# A minibinder for nitrogen regulatory protein P-II

The target is nitrogen regulatory protein P-II from Chloroflexota.

Target sequence: MKLLIFVTDDVHADATVNALVEQGLRVTQLATTGGFLRRGNTTLLVGLEDSQVERTVGIVRQAAPGALALTMDLERYERL

Starting binder: SEEERFEKLLNFLKAVRERARKLYKETGEEDLGDIIDALSNQIKLVEEALKTGDYSGNQSVLDELGPLVEYYANQ

The predicted pose of the binder on its target:
Amino acid sequence: MKLLIFVTDDVHADATVNALVEQGLRVTQLATTGGFLRRGNTTLLVGLEDSQVERTVGIVRQAAPGALALTMDLERYERL
Amino acid sequence: SEEERFEKLLNFLKAVRERARKLYKETGEEDLGDIIDALSNQIKLVEEALKTGDYSGNQSVLDELGPLVEYYANQ
Repeated sequence: MKLLIFVTDDVHADATVNALVEQGLRVTQLATTGGFLRRGNTTLLVGLEDSQVERTVGIVRQAAPGALALTMDLERYERL
Repeated sequence: SEEERFEKLLNFLKAVRERARKLYKETGEEDLGDIIDALSNQIKLVEEALKTGDYSGNQSVLDELGPLVEYYANQ
């Protein structure tokens, strides 16, 4: 089991969440403060089985171009 | 109990934040800073729920992350 963390523009966040939920994935959206009236980023947490990782990254790449993707093995910590 | 589930959620979020902090220190990637800030905000909300006994504002996060939280807690 892995945790994927994505950082997307707020503009792309709703579309990205909808695309992931349509694929049956559990998506947790964490609010950022945004600070000083500038638009912030949105952080999405997705719990996955190893077999789902590649497809999930593909969905996010399409929905939120330029998003950061971080994959965390809950037993181990790896850089993407 | 709900308290125990939220304590596990809190420990999970803190562990994820610590791993993101280590990566941030190593790389300087600003988007990792955004991850750390988002986790810190969520941790604060969960800590407040545990203090007050009012879990109503955090239930969706617990439901969405519950399987991961339980997996992590059993390691």

All structures and binding changes described here are computed predictions, not measurements.

## Helices 2 and 3 against the target's strands

What happens when the binder takes Asp34Met and Gln42His together? The predicted effect is negative, so the starting design remains the parent, the best design so far, against which each step is judged. On helix 2, Asp34 hydrogen-bonds to target Asn41, which methionine only grazes, while His42 keeps glutamine's contact with target Leu30. The lost bond may matter, but neither replacement is tested alone.

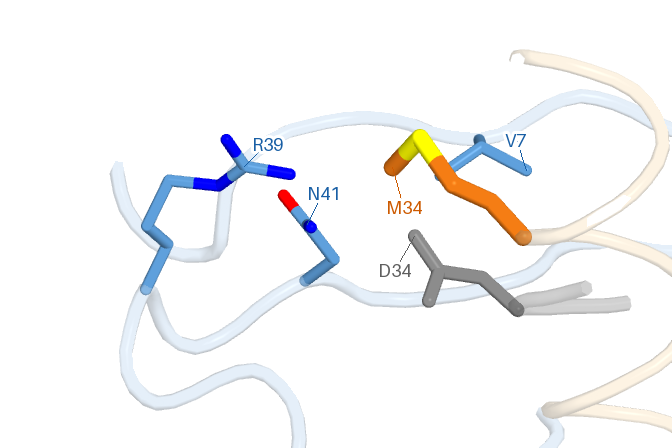
Asp34Met near target Val7, Arg39 and Asn41, with the old side chain gray, the new one orange and target residues blue. In every panel, a dashed line is a polar contact in that particular model; only those that persist from model to model count as bonds in the text.

How does Leu65Phe fare in helix 3? The modelled interaction gets weaker. Both side chains rest against target Thr28 and Leu45, so the contacts alone offer no explanation. The rigid ring may fit this space less well than leucine.

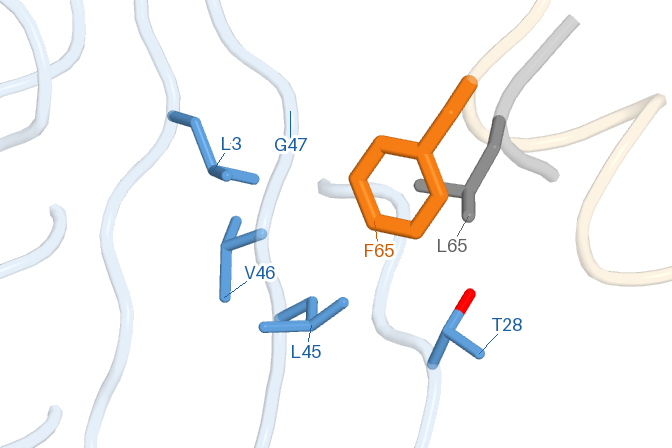
Leu65Phe with target Leu3, Thr28 and Leu45.

What does Asp31Trp do in helix 2? It strengthens the modelled interaction and joins the parent. Aspartate lies against target Val7 and Leu68; tryptophan keeps both and extends to target Ala69 and Leu70. A broad aromatic ring probably suits this nonpolar strand surface better than a carboxylate, which is costly to shield from water.

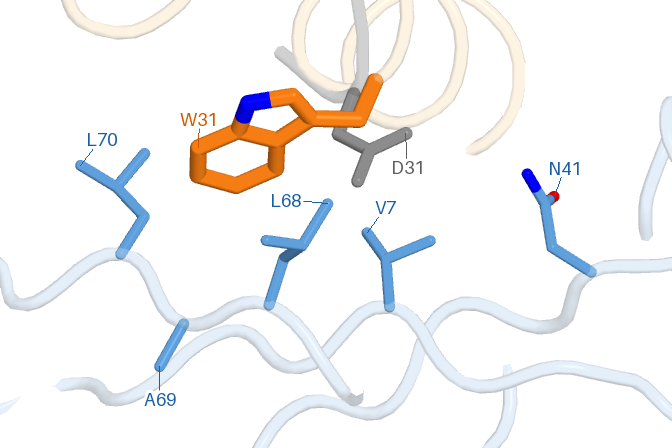
Asp31Trp with target Val7, Leu68, Ala69 and Leu70.

Does Val61Leu in helix 3 make a difference? The prediction is about the same, and valine stays. Valine sits against target Thr28, whereas leucine only brushes Thr28 and Leu30, and binder Glu64 loses its packing against Thr28. Some looseness here seems tolerable.

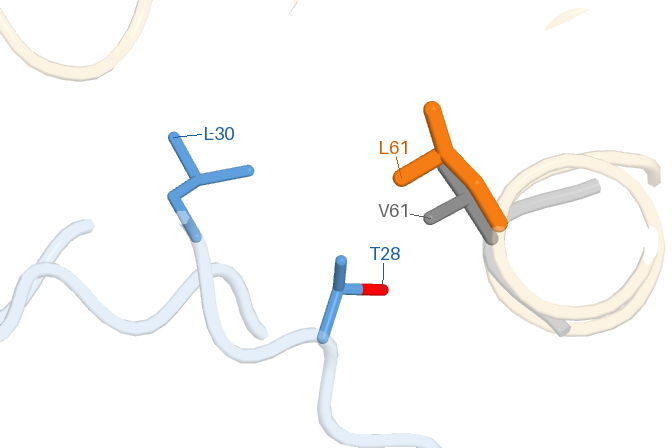
Val61Leu beside target Thr28 and Leu30.

What follows from pairing Ile35Ala with Glu48Lys in helix 2? This step has a negative predicted effect. Ile35 covers target Ile5 and Val7, while alanine scarcely reaches Val7 and Thr43. Position 48 has no lasting target contact with either charge. Lost hydrophobic packing is therefore the likelier cause, though the pair is not separated.

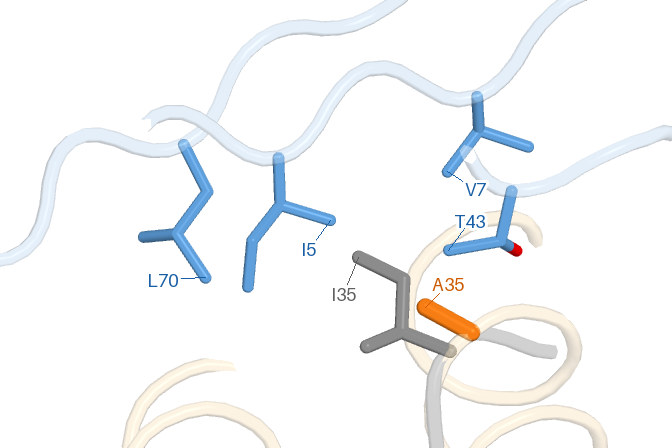
Ile35Ala among target Ile5, Val7, Thr43 and Leu70.

And Gln42Val with Tyr72Met? The modelled interaction gets much weaker. In the parent, Gln42 on helix 2 meets target Leu30, and Tyr72 on helix 3 skims target Leu74. The variant cannot be placed reliably on the target, so its contacts are unknown and neither replacement can be singled out.

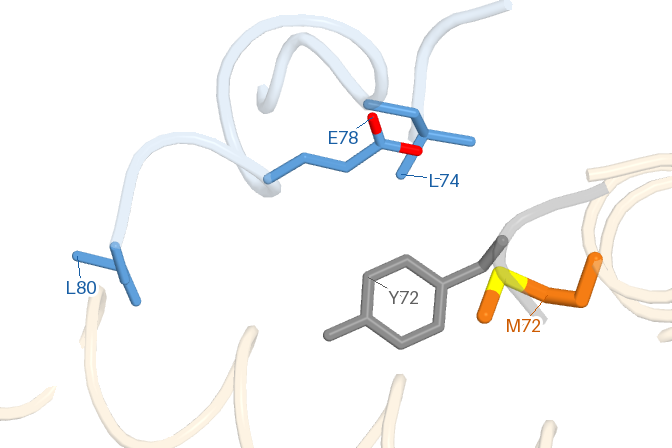
Tyr72Met with target Leu74, Glu78 and Leu80.

## Around target Leu3, Met72 and Leu74

How does the design respond to Ala20Glu in helix 1? The predicted effect is negative. Alanine lightly touches target Met72, and glutamate adds only glancing contacts with target Ile5 and Leu70. The likely cost is a charge brought near hydrophobic side chains that cannot pair with it.

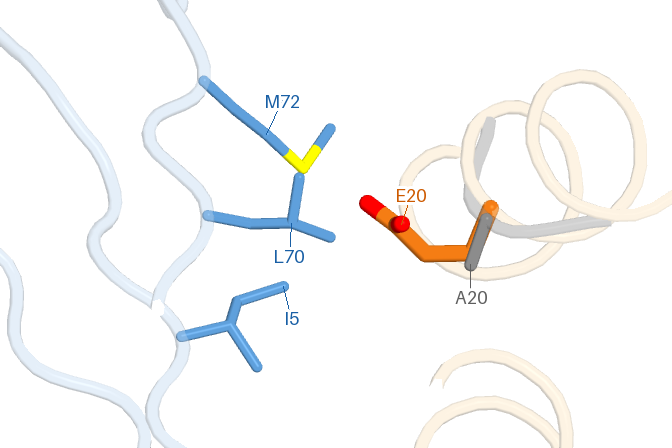
Ala20Glu near target Ile5, Leu70 and Met72.

What comes of Leu68Ala in the binder's helix 3? The modelled interaction gets stronger, and this variant becomes the parent. Leucine lies against target Met1, Leu3, Gly47 and Leu74, while alanine keeps only faint contact with Met1, Gly47 and Leu74. Reduced contact does not explain a gain; perhaps the smaller side chain lets the helix settle more comfortably.

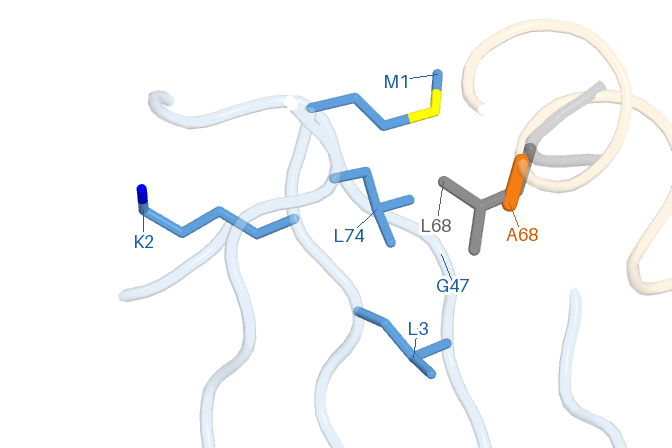
Binder Leu68Ala with target Met1, Leu3, Gly47 and Leu74.

What about Phe12Trp in helix 1? Its predicted effect is strongly negative. Tryptophan retains phenylalanine's contacts with target Leu3 and Leu74 and adds Leu45, but binder Tyr71 loses its hydrogen bond to target Glu75. The larger ring may push the neighboring interface out of position.

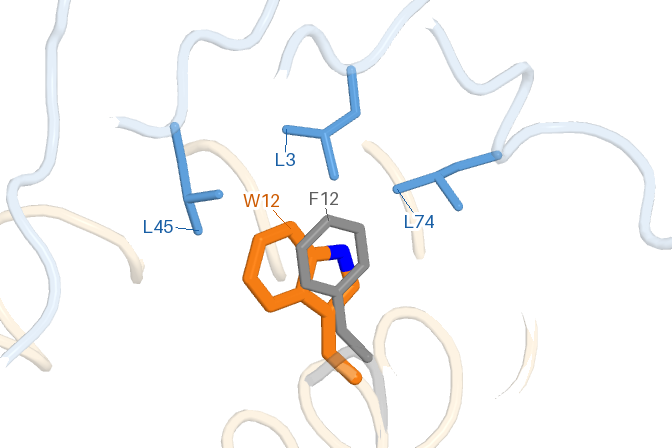
Phe12Trp among target Leu3, Leu45 and Leu74.

## Along helix 3 and neighboring helix 2

Does Glu64Gly change the picture? The modelled interaction holds roughly steady, and the parent keeps glutamate. Glu64 leans on target Val27 and Thr28 and hydrogen-bonds to Thr28, whereas glycine hardly meets target Arg26 and Thr28. That bond appears dispensable.

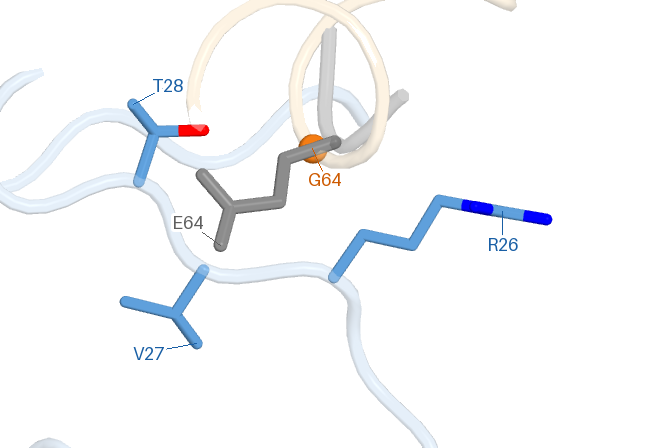
Glu64Gly beside target Arg26, Val27 and Thr28.

How do Ala38Ser and Tyr71Asn work out together? They weaken the modelled interaction greatly. Serine keeps alanine's contacts with target Leu30 and Thr43 and adds a hydrogen bond to Thr43. Asn71 still meets target Met1 but lacks tyrosine's contact with Leu74 and its bond to Glu75. Binder Trp31 also loses target Val7. Removing the long aromatic side chain is a plausible cause, although serine may contribute.

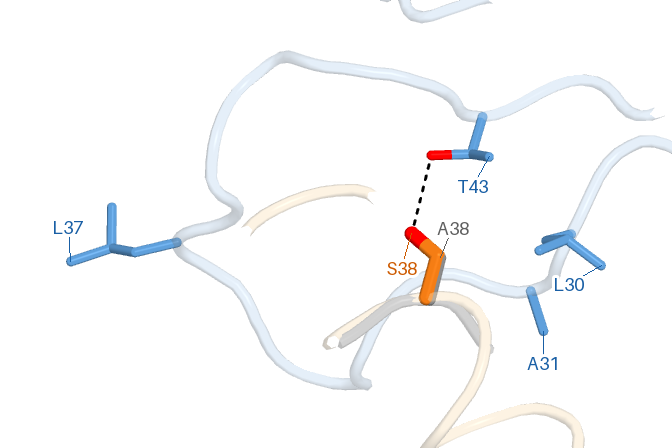
Ala38Ser with target Leu30, Ala31, Leu37 and Thr43.

What if Gln42Glu accompanies Tyr71Ala? The predicted effect is large and negative. Glutamate preserves the contact with target Leu30, while Ala71 keeps target Met1 but loses Leu74 and the bond to Glu75. This step and the previous one both implicate Tyr71, without isolating it.

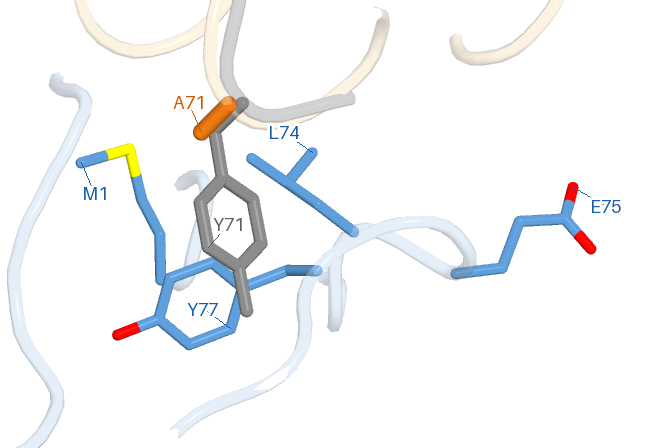
Tyr71Ala with target Met1, Leu74, Glu75 and Tyr77.

Where do Ile36Val and Asp63Trp lead? The predicted effect is positive, and both pass into the parent. Neither isoleucine nor valine at position 36 has a persistent target contact. Trp63 keeps the hydrogen bond from its backbone to target Arg26 and also lies against that loop residue. Aromatic rings pair well with arginine, which may explain the gain, though a contribution from Val36 cannot be excluded.

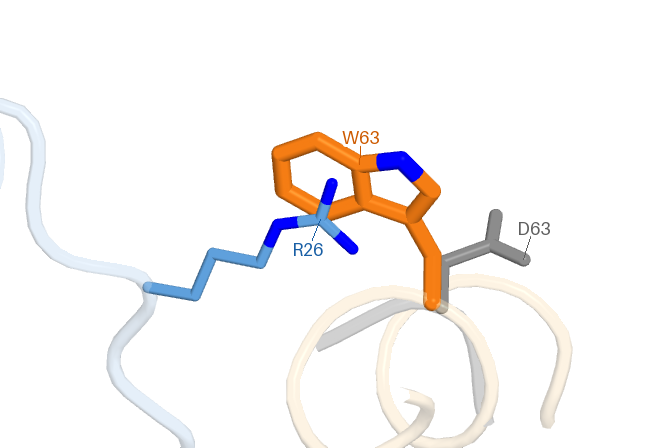
Asp63Trp beside target Arg26.

## Peripheral contacts of helices 1 and 2

What is the effect of Glu30Asp in helix 2? It is predicted to be roughly neutral, so the parent stands. Glutamate lies along target Arg38 and forms a salt bridge with it, while the shorter aspartate makes no consistent contact. This bridge to a target loop seems to add little.

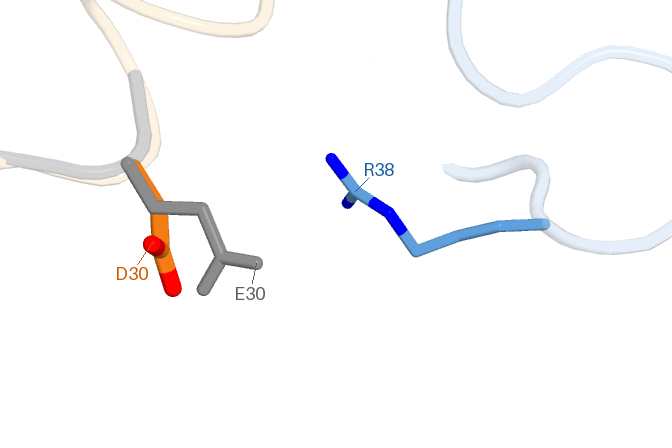
Glu30Asp near target Arg38.

Does Leu13Met in helix 1 matter? The modelled interaction is essentially unchanged, and leucine is kept. Its slight touch on target Leu45 disappears with methionine, and binder Ile35 loses contact with target Leu70. Neither contact looks decisive.

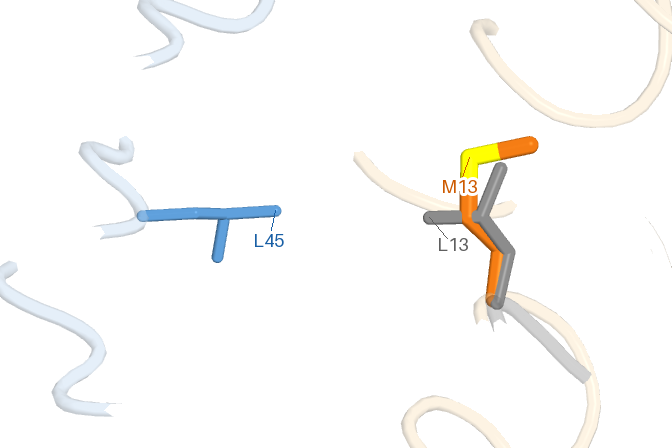
Leu13Met near target Leu45.

How about Asp37Gln in helix 2? The prediction hardly moves, and the replacement is not carried forward. Glutamate settles against target Thr33, which aspartate only grazes, but closer contact with this loop brings no evident benefit.

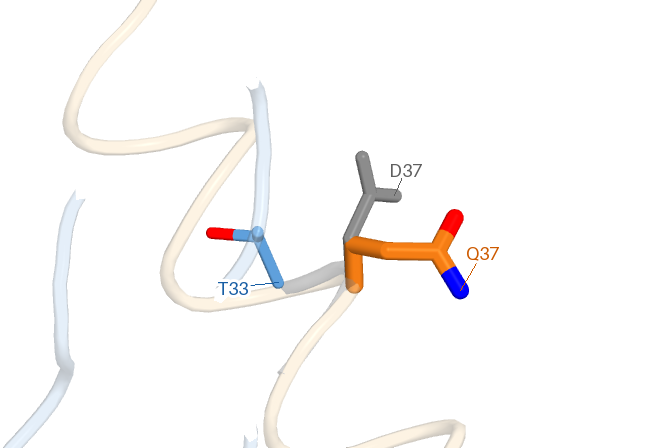
Asp37Gln beside target Thr33.

## Helix 3 at target Thr28

What does Glu64Leu bring? A weaker modelled interaction results. Leucine rests on target Arg26 and Thr28, giving up the Val27 contact and the hydrogen bond to Thr28. Glycine loses these without a clear penalty, so the cause more likely lies in leucine's branched, nonpolar bulk at this fairly polar site.

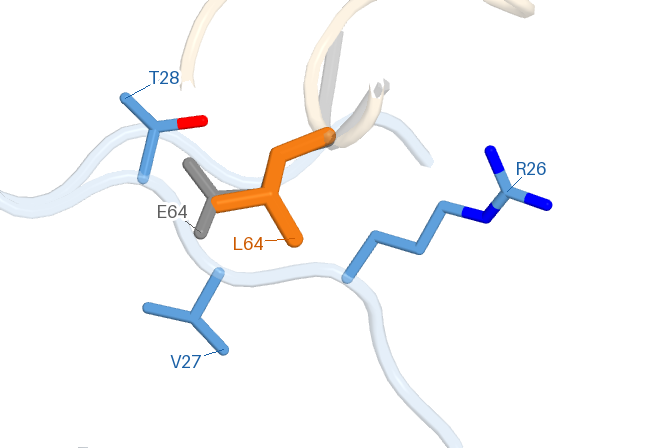
Encompassing target Arg26, Val27 and Thr28, this close-up shows Glu64Leu.

How does Val61Tyr compare with the parent? Its predicted effect is negative. Tyrosine keeps valine's contact with target Thr28 and adds a hydrogen bond to the backbone of target Gln29, so the contacts do not account for the loss. Since leucine is tolerated here, the ring may simply be too large.

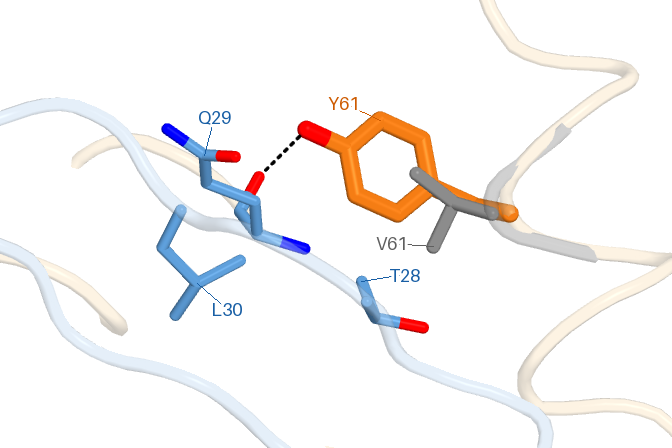
Val61Tyr with target Thr28, Gln29 and Leu30.

## The whole interface

The best design carries Asp31Trp, Ile36Val, Asp63Trp and Leu68Ala, and its modelled interaction is far stronger than that of the starting binder.

Its sequence: SEEERFEKLLNFLKAVRERARKLYKETGEEWLGDIVDALSNQIKLVEEALKTGDYSGNQSVLWELGPAVEYYANQ

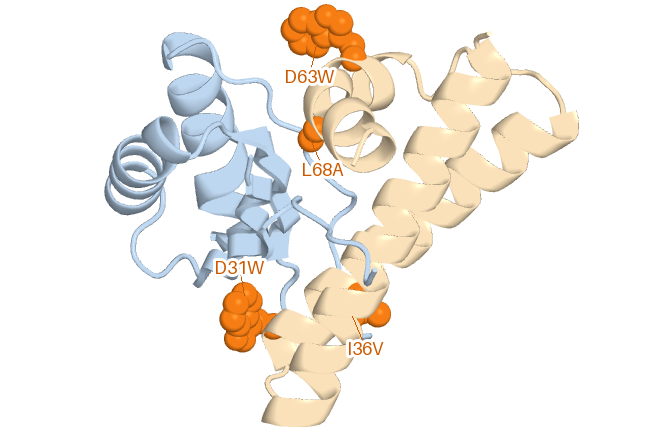
The final complex, with the target pale blue, the binder pale orange and side chains that differ from the start as orange spheres.

The predictions favor hydrophobic coverage of the target's strands: a large aromatic at binder position 31 over target Val7 and Leu68 to Leu70, phenylalanine at 12, leucine at 65 and probably isoleucine at 35. Binder Val16, Arg19, Leu23 and Leu39 also line this surface but are untested. Paired replacements suggest, less firmly, keeping binder Tyr71 against target Leu74 and Glu75, binder Asp34 bonded to target Asn41, and binder Trp63 against target Arg26.

Fit appears to count for more than added contact. The predictions prefer alanine to leucine at binder position 68, and they disfavor tryptophan at 12, tyrosine at 61, phenylalanine at 65, leucine at 64 and a negative charge at 20, beside the target's hydrophobic strand surface.